# Designing a nanobody against a DUF4138 protein

The target is a DUF4138 domain-containing protein from Bacteroidota.

Target sequence: MKNLLLVLCLGIAWSGFTTSQAVSFTLRNESLVAIPLEIPGVMKPNLSPMSNSGVSLEVGQKIFFRHQSKKYLLLEVSKNLEGEKILVNQLIKARKKELGL

Starting nanobody, numbered sequentially along the chain: QVQLQESGGGLVQAGGSLRLSCTVSGRTGAINVLGWFRQAAGKGREFVAAMLPLLGITYHTDSVKGRFTISKDSAKNTMYLQMNSLKPEDTAVYYCAHIRRLDGVKRPESYDNWGQGTQVTVSS

All structures and outcomes described here are computed predictions, not laboratory measurements.

## CDR1 and the neighbouring loops

The first design swaps G29→P and I31→L in the binder's CDR1 and G56→D in CDR2. Modelled with the target, it is seemingly a stronger binder than the start. P29, like the glycine, only grazes target E84, and position 56 makes no lasting contact either way. L31 keeps target L87 but lets go of I86, while binder L55 gains target L75. Proline may stiffen the loop, but no swap can be credited alone. This design becomes the reference, the best so far, on which further swaps are made.

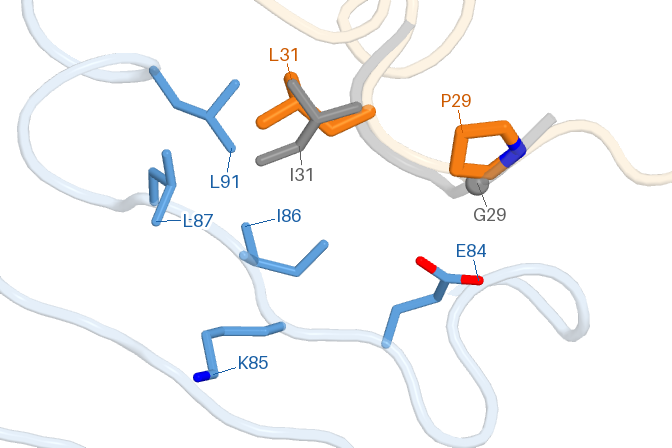
I31→L and G29→P near target E84, I86 and L87, with old side chains gray, new ones orange and target residues blue. Here and below, any dashes link polar atoms that lie close in one sampled model; the discussion ignores those that don't recur across predictions.

Next come L31→F, L55→Y and I57→F, and the predicted verdict is a badly impaired binder. In the reference, these residues rest against target L87, L75 and L91, and A94 and E98, respectively. With aromatic rings in their place, the model cannot position the nanobody reliably. The rings may be too bulky together, and the reference stays.

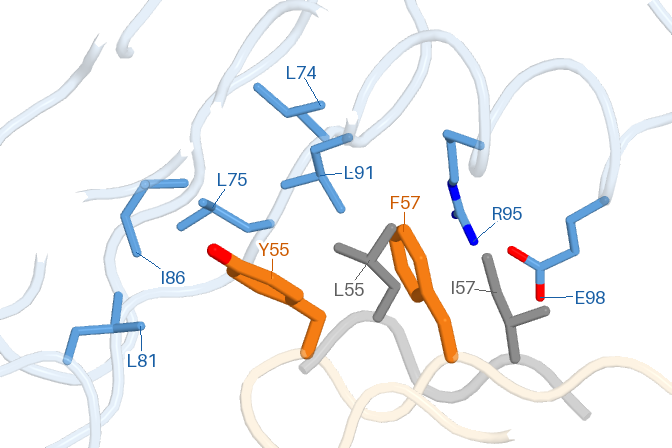
L55→Y and I57→F near target L75, L91, R95 and E98.

The pair L31→I and L102→G is predicted to reduce affinity sharply, leaving no dependable model of the complex. Isoleucine at 31 was workable in the start, so suspicion falls on CDR3, where glycine removes the side chain that lay against target Q90 and L91. Neither swap is kept.

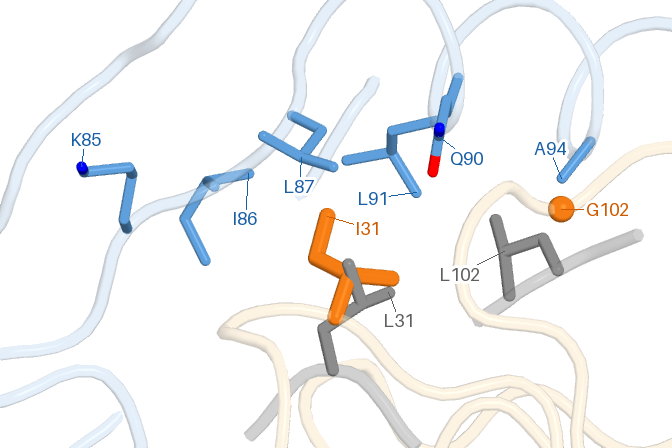
L31→I and L102→G near target I86, L87, Q90 and L91.

## CDR3 and CDR2

With I99→K and K106→D, both in CDR3, the modelled nanobody appears to bind more strongly. Neither position touches the target consistently, before or after. Elsewhere, binder L31 gains target L91 and binder L55 loses target L75. The contacts do not explain the gain, though altered charges could affect the loop's shape. Both swaps enter the reference.

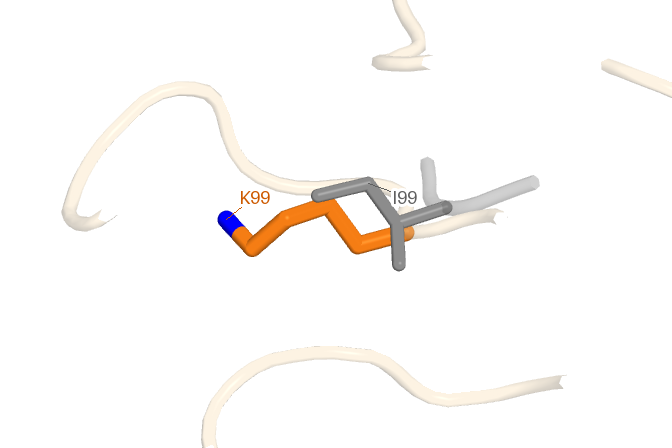
I99→K, with no target residue close enough to be drawn.

Combining L54→Y, Y59→F and R101→Y yields a severely impaired binder in the prediction. In the reference, L54 contacts target L81, Y59 lies against target K97, and R101 forms a salt bridge with target E30. The new design has no trustworthy placement. Crowding at 54 and the lost charge at 101 are both plausible causes, and the design is set aside.

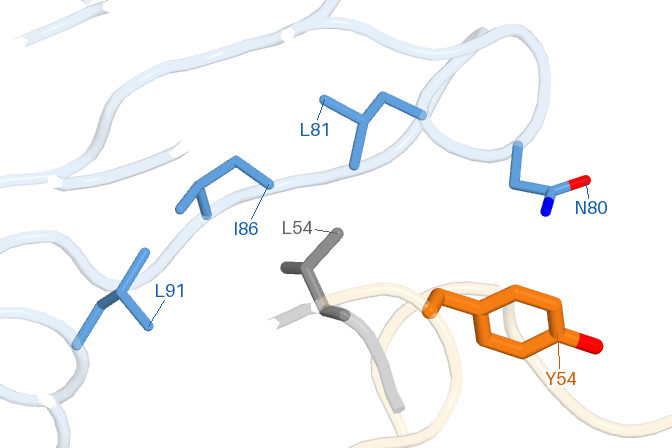
L54→Y near target N80, L81, I86 and L91.

L102→F alone is classed, by prediction, as strongly affinity-reducing. The leucine nestles against Q90 and L91 on a target helix, and its backbone hydrogen-bonds to Q90. With phenylalanine, the model finds no convincing arrangement. Since both side chains are hydrophobic, size and shape probably matter here, which also fits the glycine design. L102 stays.

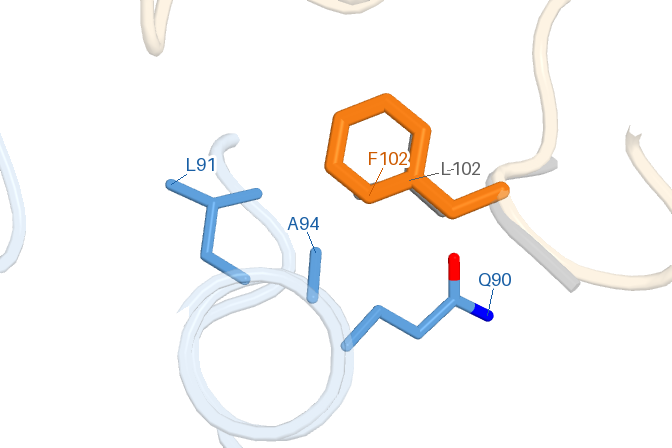
L102→F near target Q90, L91 and A94.

The design with R101→L and D112→T models as a weaker binder. Leucine cannot replace the arginine's salt bridge to target E30 and finds no other steady partner. Position 112 stays clear of the target with either residue. Losing the charge pair is the likelier explanation, though it is not tested alone. The reference is unchanged.

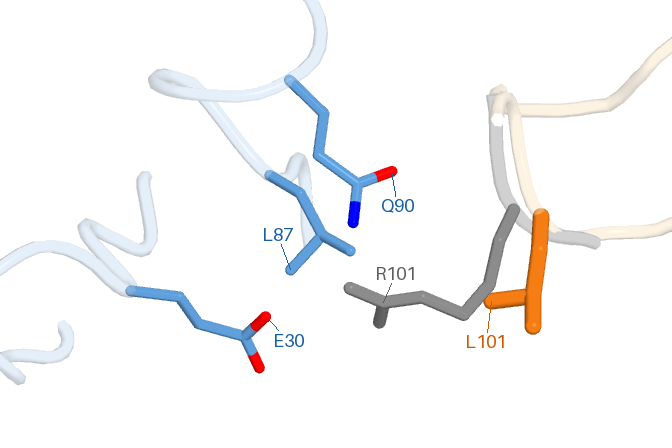
R101→L near target E30, L87 and Q90.

For P29→L, L55→V and Y59→P together, the computed verdict is a greatly impaired binder. The reference has P29 brushing target E84, L55 against target L91 and R95, and Y59 against target K97; the variant cannot be placed with confidence. Proline at 59 might distort the binder's backbone, but the swaps cannot be separated, and none is kept.

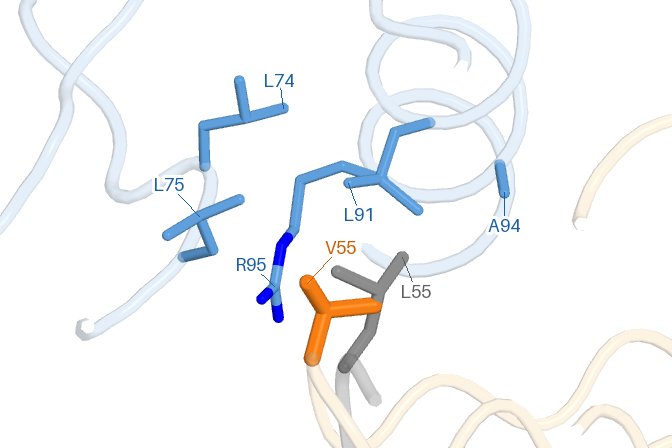
L55→V near target L74, L75, L91, A94 and R95.

## CDR2 along the target helix

L55→M is predicted to be affinity-neutral. Methionine preserves the contacts with target L91 and R95, including the backbone hydrogen bond to R95, and also reaches L74 on a target strand. A flexible hydrophobic chain seems to suit this site, but the extra reach brings no evident benefit. The reference keeps leucine.

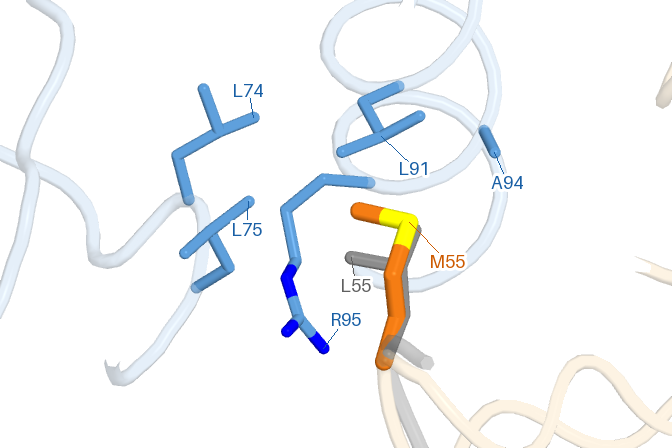
L55→M near target L74, L91 and R95.

The Y59→W variant, once modelled, seems no different as a binder. Tyrosine lies against target K97, whereas tryptophan only skims K97 and A94; binder L55 meanwhile regains target L75. This position apparently has room for a larger ring without making use of it, and Y59 remains.

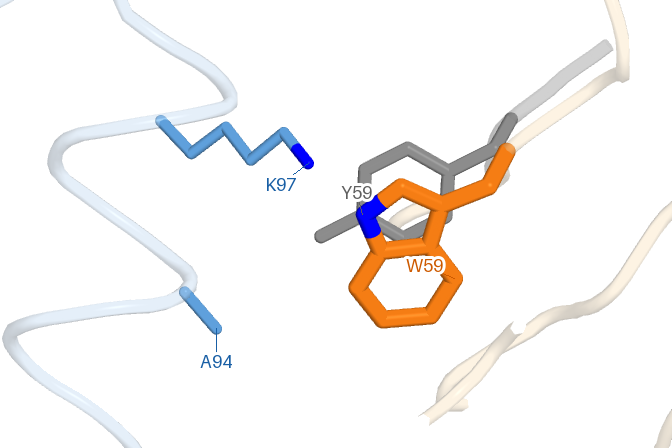
Y59→W near target A94 and K97.

## CDR1 and CDR2 around target L91

For L31→Q, the predicted verdict is a greatly improved binder. Leucine offered only nonpolar contact with target L87 and L91. Glutamine keeps both, adds target I86, and hydrogen-bonds to the backbone of L87 and to Q90. Its methylene groups can lie against hydrophobic neighbours while its amide reaches polar partners, which probably explains the gain. A site lined with leucines can still offer hydrogen bonds through its backbone. Q31 joins the reference.

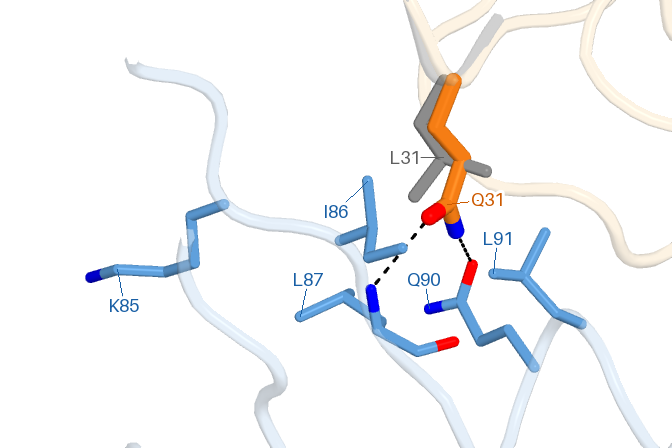
L31→Q near target I86, L87, Q90 and L91.

L55→V, now by itself, has essentially no predicted effect on affinity. Valine still contacts target L91 and R95, but the backbone hydrogen bond to R95 disappears, and binder Q31 loses its contact with L91 and its bond to Q90. Those interactions therefore seem dispensable here, and valine alone is unlikely to explain the earlier result with P29→L and Y59→P. The reference retains L55.

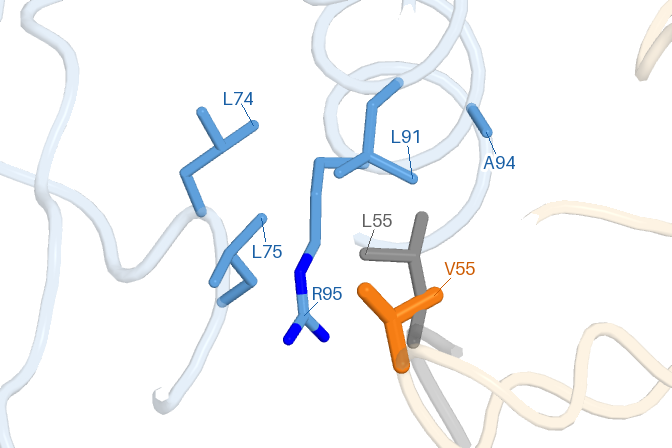
L55→V near target L91, A94 and R95.

## Across the CDR loops

With R27→H, I57→P and R101→T, the modelled nanobody looks a much weaker binder. Position 27 has no stable contact either way. I57 lay along target A94, R95 and E98, but proline only grazes E98, and T101 gives up the salt bridge to target E30. The nanobody shifts, parting binder Q31 from target L91 and binder L54 from target L81. The changes at 57 and 101 may both contribute, and the reference stands.

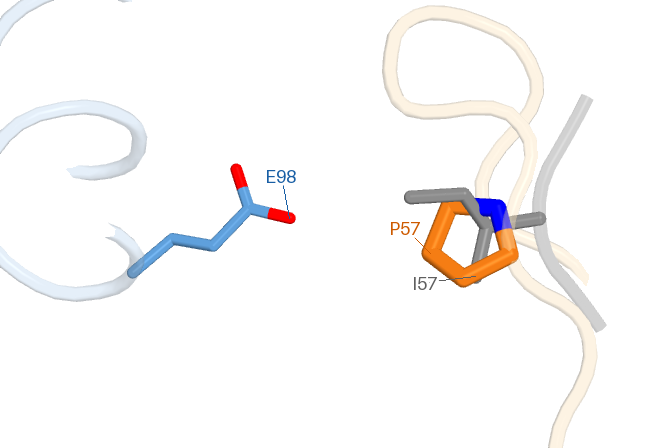
I57→P near target E98, with the old binder laid onto the new pose.

P29→G and Q31→I restore the starting CDR1, and the prediction is a heavily impaired binder. Glycine brushes target E84 as proline did. Isoleucine touches target I86 and L87, but loses L91 and has no amide for glutamine's hydrogen bonds. Binder A30 also loses its backbone bond to E84. This agrees with the value of Q31, although added flexibility at 29 may contribute. P29 and Q31 stay.

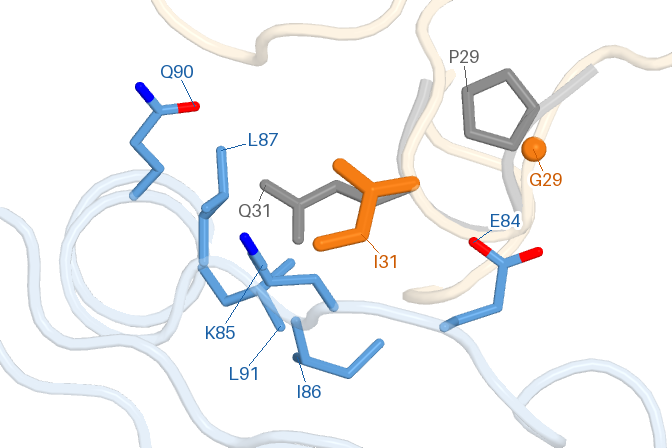
Q31→I and P29→G near target E84, I86, L87, Q90 and L91.

The set L55→I, Y59→G and R101→D is computed to reduce affinity. I55 preserves leucine's contacts and adds target L75, but G59 no longer reaches target K97. D101 trades the salt bridge to target E30 for a hydrogen bond to Q90, while binder Q31 loses its own bond to Q90. Binder L54 gains target I86, and binder D103 forms a salt bridge with target K93. These gains apparently fail to offset the losses, so the reference holds.

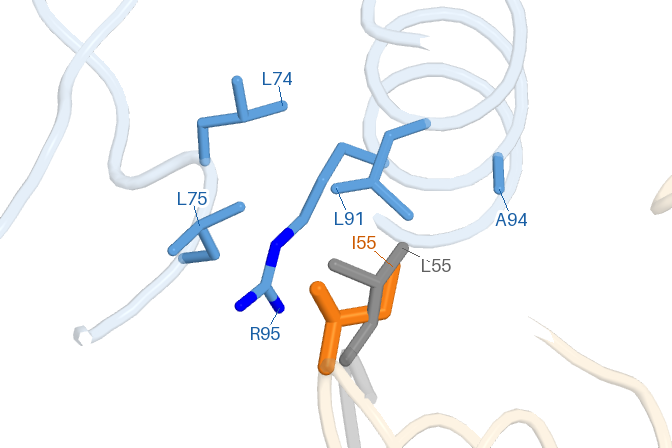
L55→I near target L75, L91 and R95.

The L52→A variant, in CDR2, is seemingly unchanged as a binder in the model. Leucine only just reaches target A94, and alanine makes no lasting contact. So marginal a contact probably contributes little, and the swap is not adopted.

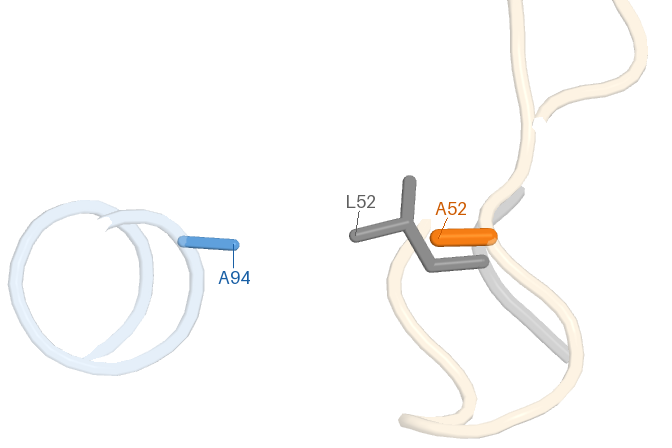
L52→A near target A94.

## The whole interface

The best design overall is the reference established by L31→Q. Relative to the start, it carries G29→P, I31→Q, G56→D, I99→K and K106→D. It is predicted to bind far better, and its interface is modelled with confidence.

Final sequence: QVQLQESGGGLVQAGGSLRLSCTVSGRTPAQNVLGWFRQAAGKGREFVAAMLPLLDITYHTDSVKGRFTISKDSAKNTMYLQMNSLKPEDTAVYYCAHKRRLDGVDRPESYDNWGQGTQVTVSS

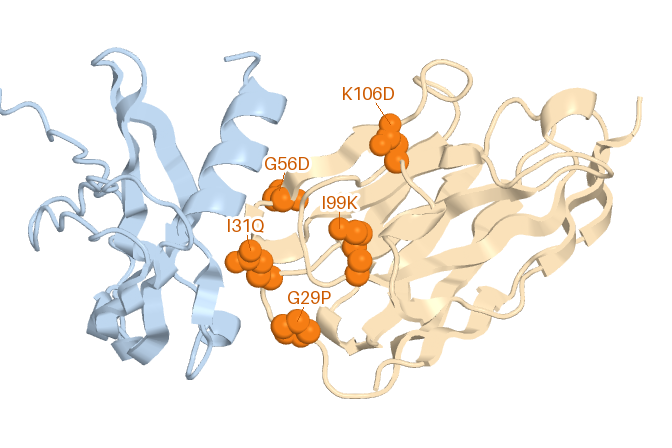
The final complex, with the target pale blue, the binder pale orange and side chains that differ from the start as orange spheres.

The predictions favor a binder that surrounds target L91 with medium-sized side chains at positions 31, 54, 55 and 102. The clearest gain comes from glutamine at 31, which combines packing with hydrogen bonding to the target's L87 backbone and Q90. Position 102 favors leucine, while 55 accepts leucine, methionine or valine about equally.

Farther out, the models favor keeping binder A30 against target N80 and E84, L54 against L81, I57 along the helix at A94, R95 and E98, and an aromatic ring at 59 near K97. They also favor R101 opposite target E30: every design replacing it fares worse, although always alongside other swaps.

The predictions argue against phenylalanine at 102 and, less directly, against glycine there, added aromatic bulk at 31, 54, 55 and 57, proline at 57 or 59, and glycine at 59. Simply reaching another hydrophobic target residue, as methionine does at 55, need not improve predicted binding.